# Designing an antibody Fv against a DUF4245 domain-containing protein

The target is a DUF4245 domain-containing protein from Actinomycetes, possibly a single domain of it: MKRTLGISIMATVALFASACGSGEEATQTETNTETTSTAERGGTSTITFALPDGVSEVADYSPTDGWTKSYTDNPENPTIVIRVSDDLGRTPDADSTVGVLRGEAMLNGAYGPDWSPGEVEKLEVDNADIGIEYSFSTKQEDADITGTWFLLSHDESEKVAGVEVIGTDVSPALVSQIRDSLEYTP

Starting Fv, with heavy (H:) and light (L:) chains each numbered sequentially: VH: QVQLVQSGAEVKKPGSSVKVSCKASGGSSSSLVISWVRQAPGQGLEYLGEVTFSFGKTNYNKKFKGRVTITADKSTSTAYMELSSLRSEDTAVYYCARLEFDWLDKTYTIAYWGQGTMVTVSS VL: DVVMTQSPLSLPVTLGQPASISCRSSQSRPSRNIRKNLNWFQQRPGQSPRRLIYKLSNRASGVPDRFSGSGSGTDFTLKISRVEAEDVGVYYCMQYLQSLITFGQGTKLEIK

Structure prediction before any mutation:
Amino acid sequence: MKRTLGISIMATVALFASACGSGEEATQTETNTETTSTAERGGTSTITFALPDGVSEVADYSPTDGWTKSYTDNPENPTIVIRVSDDLGRTPDADSTVGVLRGEAMLNGAYGPDWSPGEVEKLEVDNADIGIEYSFSTKQEDADITGTWFLLSHDESEKVAGVEVIGTDVSPALVSQIRDSLEYTP
Amino acid sequence: QVQLVQSGAEVKKPGSSVKVSCKASGGSSSSLVISWVRQAPGQGLEYLGEVTFSFGKTNYNKKFKGRVTITADKSTSTAYMELSSLRSEDTAVYYCARLEFDWLDKTYTIAYWGQGTMVTVSS
Amino acid sequence: DVVMTQSPLSLPVTLGQPASISCRSSQSRPSRNIRKNLNWFQQRPGQSPRRLIYKLSNRASGVPDRFSGSGSGTDFTLKISRVEAEDVGVYYCMQYLQSLITFGQGTKLEIK
């Protein structure tokens, strides 16, 4: 049985606004305090998303390959890892950047020798001139690992912000939650 | 338990070829990657190349490109390394090694080594 | 191409004393990939290499805690806090970068 270390900031059960409204302010306040994670967002000042239940920021993450923040479900035995960047530092637009990331994965072994491309989809997010969702898979031992890049660029900024979701337990529902909650402020 | 068992020693003449096998047992075969490393007598370790079993993808040290061919047989979990146009300086112990990738840190290591195969090239 | 340079190449040590082996990568820009892809192997006389350290500082299973790895920038160190007779052999650093495995030249550890 795997344990996820939660911060006192609680589960996202009420992430999507409580249905019941205004009658129970004191109870809602205590619930809201315990569930600061219900409104909790991950990301940076440039790109944010709704933080999945049980996922928290990795302490002492060292920036790697342009990724500057990391989140996980369990720091001791991760099954979900989310990485974020304001600027991946490859090219000025998301179309070209996905090509470079794909080349790093396919030709340079950046995601293991068994990396395999998946689907590419247009991603529409306010303030983005180009948005790309790109899925992929890789392997470690008997574990299948799936991943998705969300890449957003704004022509005038000439920077590409990104979110990477990767792991052994990354469901289509988790990917959709992140996709649907993306906010971009270039 | 992961084991890598290699074929026996070979004595070859210059200009010929040698093919060394490496059978993997234990552990996962779905993400198996076998690297080949050689060691001339009294010398250090030198990388030759590798093959993935999932896709048959190869990568070679450019020093040996054109002379080395590495292949994988999924059904027997066996990798093969063939070195052609042999020279006396190819006399060495040839090791296979299991390359492992860590998806969390995106890093590589060699976790297991074969017992080595001595290849002697002499006239 | 990345070159891994070890020093010393020969290391005579008195039993029970510490030993230290250096490894330097020729890559001029330190990064997390260089440090995390740094490995150490031990090859005892007449044997295949075996893994000692991976990911810079993680001891492999069965490796005594007298072995430790560390590094900063492009400079890496393997330390043995108290050398024992079974530690005789050749020690190699290694990294995997840009789909290539590169080994240091090796350091031969001997008992005085």

Every structure and binding outcome here comes from computation, not experiment.

## 1. H:Phe101→Met

Problem: In which direction does H:Phe101→Met push predicted binding?

Solution: Sharply downward. In the starting design, this CDR-H3 ring rests against target Tyr111, Gly112 and Pro113. With methionine, the Fv cannot be placed reliably on the target, suggesting that a flexible chain is a poor substitute for a flat ring here. The starting design remains the current lead.

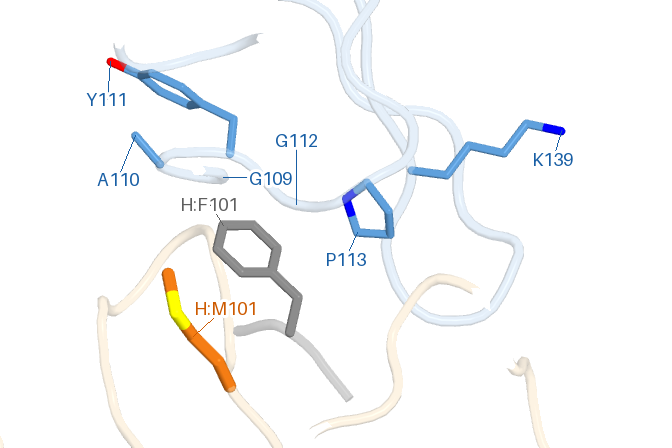
H:Phe101→Met, with the old side chain gray, the new one orange, and target residues including Tyr111, Gly112 and Pro113 blue. Dashes in these pictures mark polar contacts in a single prediction; the discussion ignores those that don't recur across predictions.

## 2. H:Ser54→Asn

Problem: If H:Ser54→Asn were adopted, would it be worth keeping?

Solution: No, predicted binding declines steeply. The CDR-H2 serine hydrogen-bonds to target Asp114, while the variant has no dependable bound model. Asparagine can also form hydrogen bonds, so that contact alone does not explain the drop.

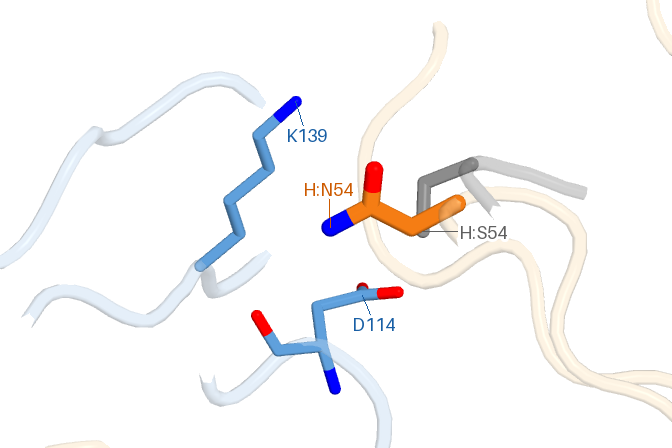
H:Ser54→Asn laid onto the earlier design's pose, near target Asp114 and Lys139.

## 3. H:Leu104→Met

Problem: Does H:Leu104→Met weaken predicted binding?

Solution: No, it looks unaffected. Both CDR-H3 residues lie against target Pro78 and hydrogen-bond through their backbone to target Arg83, so either hydrophobic side chain seems adequate. Contacts elsewhere shuffle without net benefit, and leucine stays.

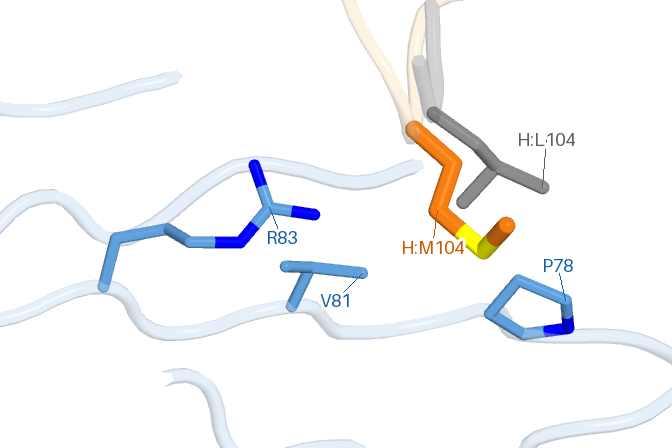
H:Leu104→Met with target Pro78, Val81 and Arg83.

## 4. H:Lys106→Val

Problem: Is the H:Lys106→Val variant better, worse or the same as the current lead?

Solution: Far worse in predicted binding. The CDR-H3 lysine sits near the like-charged target Arg83, but it forms a salt bridge with target Glu164 and both touches and hydrogen-bonds to target Tyr111. Valine yields no trustworthy bound arrangement, probably because it lacks the reach and charged tip for these interactions.

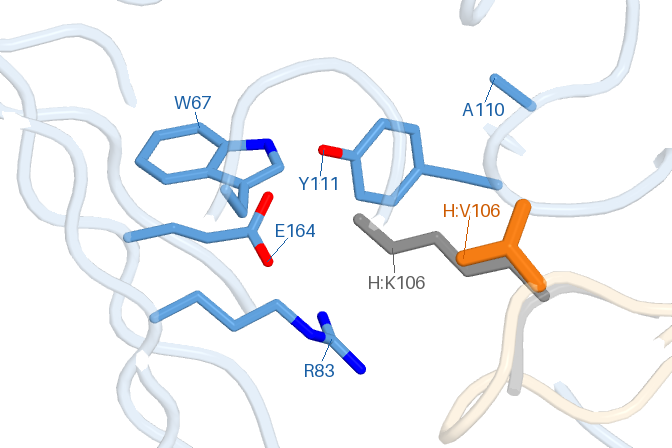
H:Lys106→Val among target Arg83, Tyr111 and Glu164.

## 5. H:Tyr108→Arg

Problem: Is predicted binding impaired by H:Tyr108→Arg?

Solution: Yes, severely. This CDR-H3 tyrosine covers target Gly109, Gly112 and Pro113 and hydrogen-bonds to the backbone of those glycines. With arginine, the placement of the Fv becomes uncertain. Glycines leave their backbone exposed, which may suit a flat ring bearing a hydroxyl.

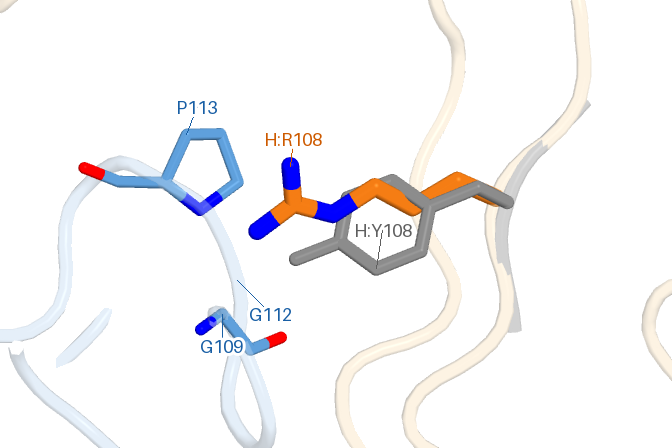
H:Tyr108→Arg laid onto the earlier design's pose, beside target Gly109, Gly112 and Pro113.

## 6. H:Lys106→Arg

Problem: Which way does H:Lys106→Arg move predicted binding?

Solution: Upward. Arginine keeps the packing and hydrogen bond with target Tyr111 and stays near target Arg83, while the salt bridge to target Glu164 disappears. Its broad, flat guanidinium group may fit the tyrosine better, though the contacts do not establish why it gains. This variant becomes the current lead.

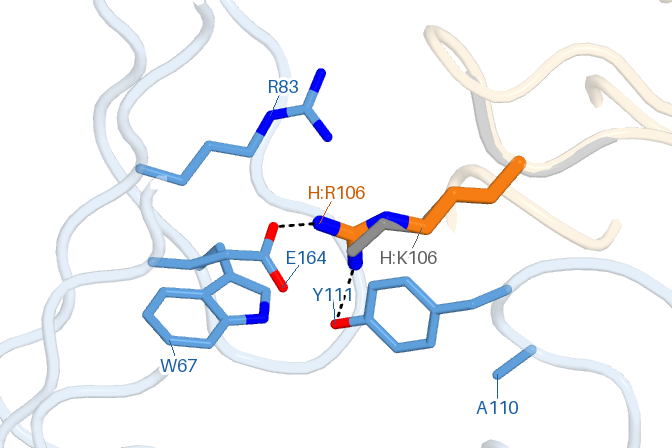
H:Lys106→Arg among target Arg83, Tyr111 and Glu164.

## 7. H:Asp102→Asn

Problem: Would H:Asp102→Asn be worth keeping for binding purposes?

Solution: Not especially; predicted binding barely changes. Either CDR-H3 residue only grazes target Gln140, so the charge appears to matter little. Neighbouring H:Trp103 picks up contact with target Thr168, but the swap is not carried forward.

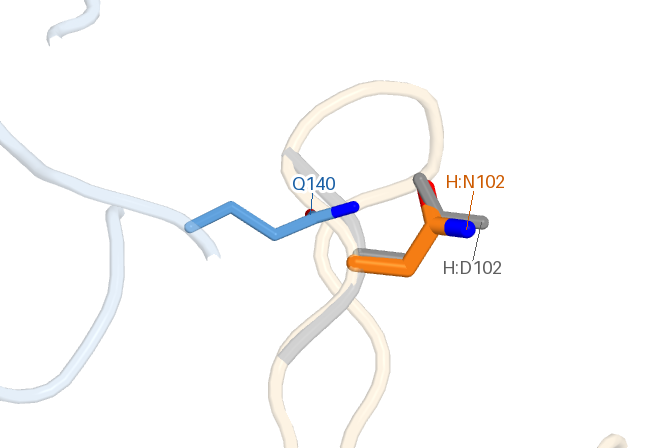
H:Asp102→Asn beside target Gln140.

## 8. H:Tyr108→Met

Problem: Does H:Tyr108→Met weaken predicted binding?

Solution: Yes, greatly. Methionine still reaches target Pro113 but gives up the packing and backbone hydrogen bonds at target Gly109 and Gly112. The hydrogen bonds from H:Leu104 to target Arg83 and from H:Arg106 to target Tyr111 also vanish. Since neither arginine nor methionine can stand in, the site probably favors tyrosine's ring, its hydroxyl or both.

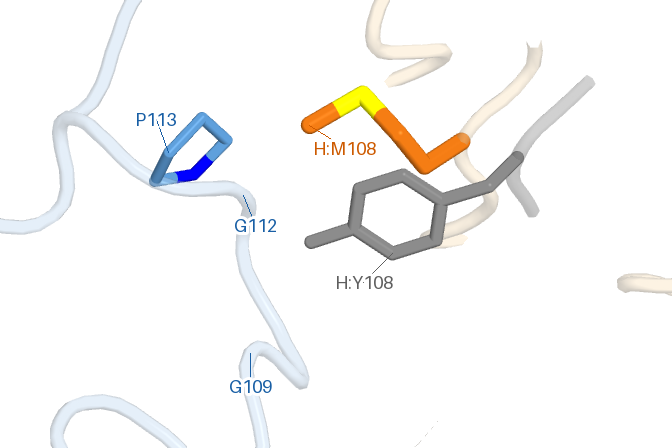
H:Tyr108→Met with target Gly109, Gly112 and Pro113.

## 9. L:Ser99→Arg

Problem: Compared with the current lead, is L:Ser99→Arg better, worse or the same?

Solution: Better, by prediction. The CDR-L3 serine touches target Asn108 and hydrogen-bonds to the target backbone from Leu107 to Gly109. Arginine retains only the packing against Asn108, while L:Asn33 replaces L:Arg32 against target Thr64. These contacts leave the improvement unexplained. The swap joins H:Lys106→Arg in the current lead.

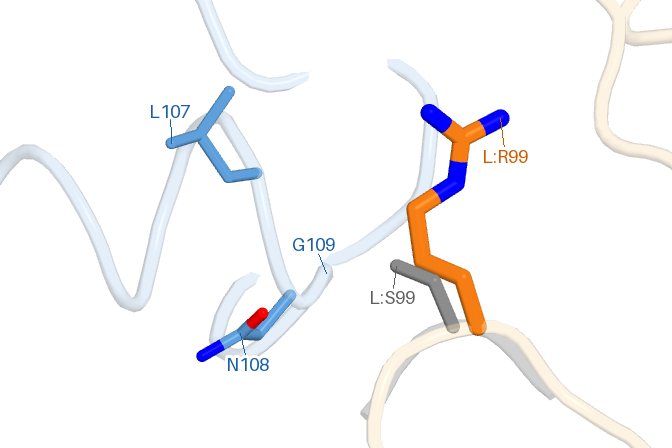
L:Ser99→Arg beside target Leu107, Asn108 and Gly109.

## 10. H:Glu100→Arg

Problem: Is predicted binding impaired by H:Glu100→Arg?

Solution: Not at all; it is enhanced. The CDR-H3 glutamate holds a negative charge close to target Glu141, whereas arginine lies against that residue and forms a salt bridge with it. Turning repulsion into attraction is the likely benefit, although CDR-H1 also rearranges its hydrogen bonds to target Glu141 and Asp142. The current lead takes on this swap too.

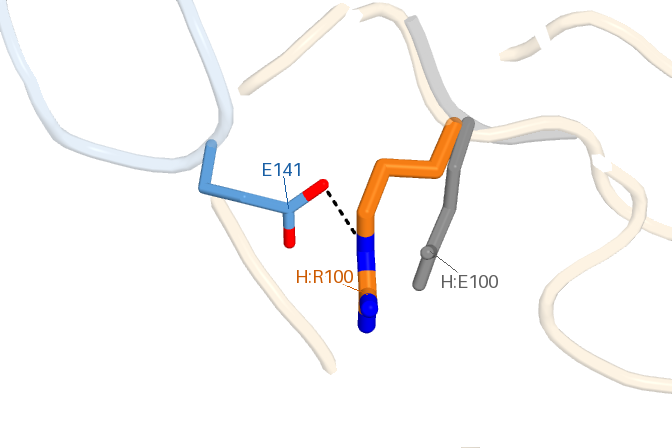
H:Glu100→Arg beside target Glu141.

## 11. H:Ser30→His

Problem: In which direction does H:Ser30→His push predicted binding?

Solution: Downward. The CDR-H1 serine hydrogen-bonds to target Asp114 and touches target Glu141, but histidine merely brushes Asp114. H:Ser29 also loses its hydrogen bonds to target Asp142, and new bonds from other serines apparently fail to compensate. A small hydroxyl side chain may fit this polar network more easily, and serine stays.

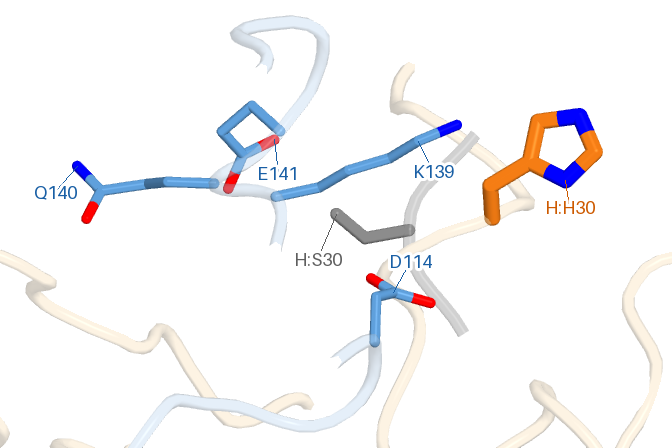
H:Ser30→His near target Asp114, Lys139 and Glu141.

## 12. H:Arg106→Tyr

Problem: If H:Arg106→Tyr were adopted, would it be worth keeping?

Solution: No, predicted binding falls a long way. Tyrosine contacts target Arg83 and Tyr111 and hydrogen-bonds to target Arg83 and Glu164. However, it loses the hydrogen bond to Tyr111 and the salt bridge that arginine makes with target Asp65 in the current lead. The Fv also shifts, altering CDR-H1 contacts. A neutral ring seems unable to replace a long, positive side chain here.

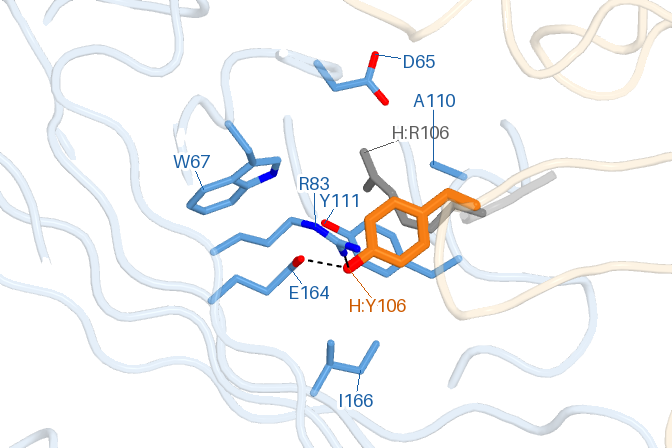
H:Arg106→Tyr among target Asp65, Arg83, Tyr111 and Glu164.

## 13. H:Ser54→Lys

Problem: Does H:Ser54→Lys weaken binding?

Solution: No, predicted binding looks about the same. Serine now hydrogen-bonds to the backbone of target Pro113. Lysine instead lies along target Asp114 and bonds to target Ser116 and the backbone of target Asp114 and Trp115. The cost of immobilizing a flexible, charged side chain may offset these contacts. The current lead keeps serine.

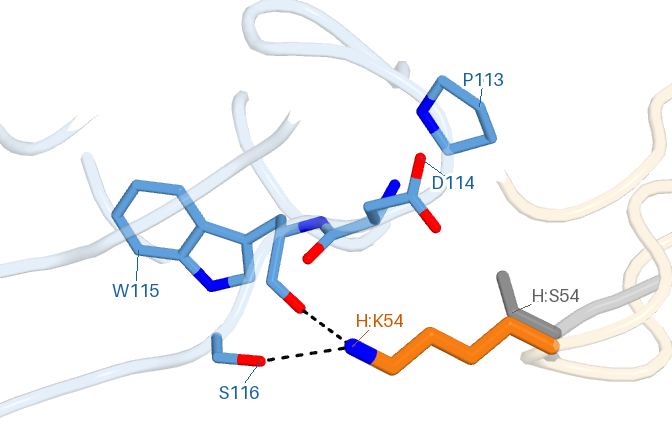
H:Ser54→Lys with target Pro113, Asp114, Trp115 and Ser116.

## 14. H:Phe101→Tyr

Problem: Is the H:Phe101→Tyr variant expected to bind better, worse or the same as the current lead?

Solution: Worse. Both rings sit against target Tyr111, Gly112 and Pro113, so the local contacts offer no clear cause. CDR-H1 hydrogen bonds rearrange, including the loss of that between H:Ser30 and target Asp114. Accommodating the added hydroxyl may disturb the neighbouring loop, and phenylalanine is retained.

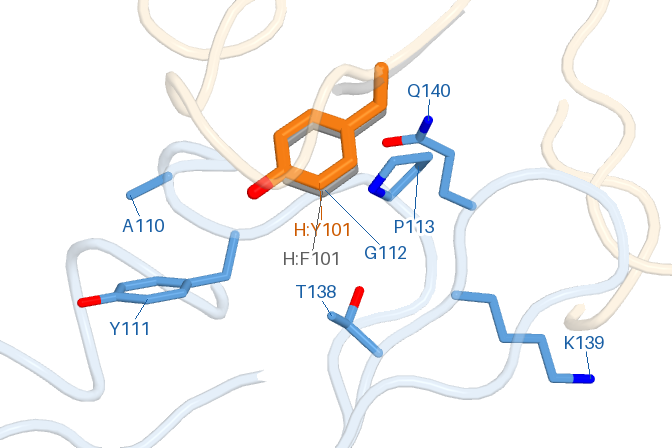
H:Phe101→Tyr near target Tyr111, Gly112, Pro113 and Lys139.

## 15. L:Arg32→Trp

Problem: Is predicted binding impaired by L:Arg32→Trp?

Solution: No, it is preserved. The CDR-L1 arginine touches target Thr64 and forms a salt bridge with target Asp65. Tryptophan gives up the bridge and spreads over target Ser62 and Thr64, apparently an even trade. The current lead is unchanged.

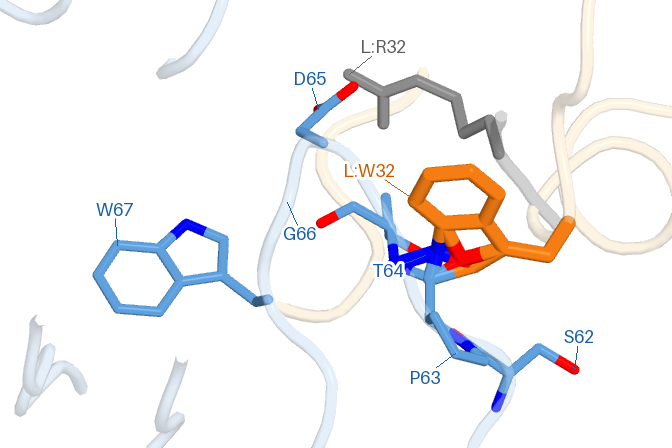
L:Arg32→Trp beside target Ser62, Thr64 and Asp65.

## 16. H:Arg106→Val

Problem: Which way does H:Arg106→Val move predicted binding?

Solution: Steeply downward. Valine reaches only target Ala110, forfeiting the salt bridge to target Asp65 and the packing and hydrogen bond with target Tyr111. As with the earlier valine variant, relieving repulsion from target Arg83 seems too small a return for losing length and charge.

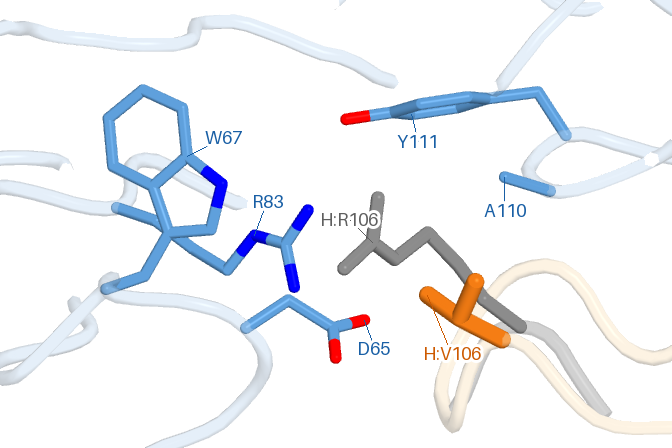
H:Arg106→Val among target Asp65, Arg83, Ala110 and Tyr111.

## 17. H:Asp102→Leu

Problem: Would adopting H:Asp102→Leu be worthwhile for binding?

Solution: Not especially; the prediction hardly moves. Leucine, like aspartate, makes only glancing contact with target Gln140, while H:Trp103 loses touch with target Pro78. Acidic, neutral polar and hydrophobic residues fare alike, suggesting that this side chain contributes little. Aspartate stays.

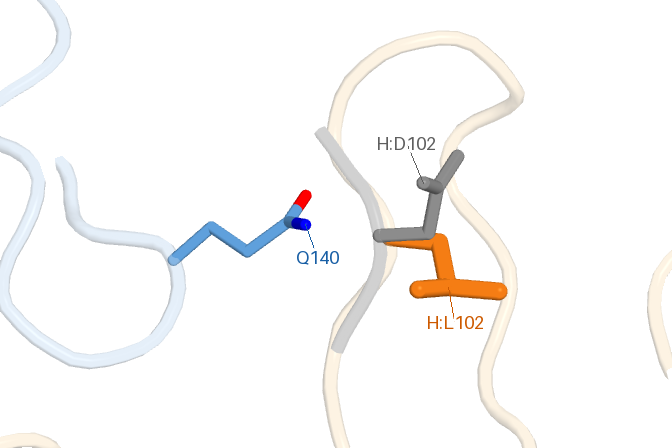
H:Asp102→Leu beside target Gln140.

## What this target wants from a binder

The best design overall carries H:Glu100→Arg + H:Lys106→Arg + L:Ser99→Arg. It is predicted to bind far better than the start, and its interface is modelled with confidence.

Final sequence: VH: QVQLVQSGAEVKKPGSSVKVSCKASGGSSSSLVISWVRQAPGQGLEYLGEVTFSFGKTNYNKKFKGRVTITADKSTSTAYMELSSLRSEDTAVYYCARLRFDWLDRTYTIAYWGQGTMVTVSS VL: DVVMTQSPLSLPVTLGQPASISCRSSQSRPSRNIRKNLNWFQQRPGQSPRRLIYKLSNRASGVPDRFSGSGSGTDFTLKISRVEAEDVGVYYCMQYLQRLITFGQGTKLEIK

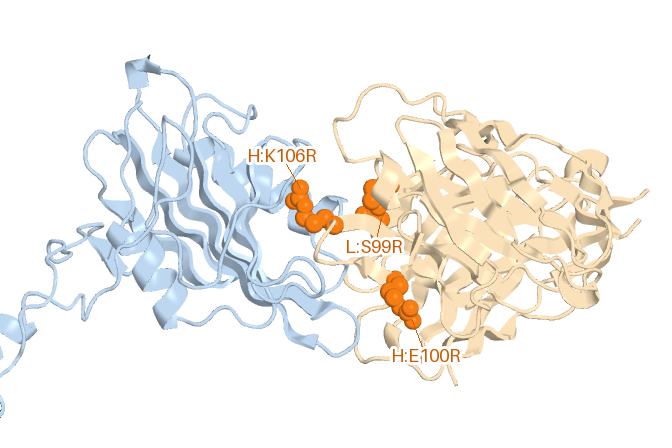
The whole final complex, with the target pale blue, the binder pale orange and the side chains that differ from the start as orange spheres.

The predictions favor an interface centred on CDR-H3, with aromatic rings against the target loop from Gly109 to Pro113. H:Phe101 and H:Tyr108 outperform every replacement tried. H:Trp103 nestles among target Pro78, Val81, Ile145 and Ile166 and looks like a hydrophobic anchor, although no variant tests it.

They also favor well-placed positive charge. H:Arg100 pairs with target Glu141, and H:Arg106 reaches target Asp65 and Tyr111 at a position where arginine does better than lysine. L:Arg99, against target Asn108, helps for less evident reasons. In CDR-H1, the small, polar H:Ser30 is preferred to histidine.

There is more freedom at H:Asp102, H:Leu104 and L:Arg32, where the swaps tried leave predicted binding about level. H:Ser54 is harder to read, tolerating lysine in a later design but not asparagine in the starting one.

The predictions argue against an acidic residue facing target Glu141, a short or neutral replacement for H:Arg106, flexible chains in place of H:Phe101 or H:Tyr108, and an added hydroxyl on H:Phe101.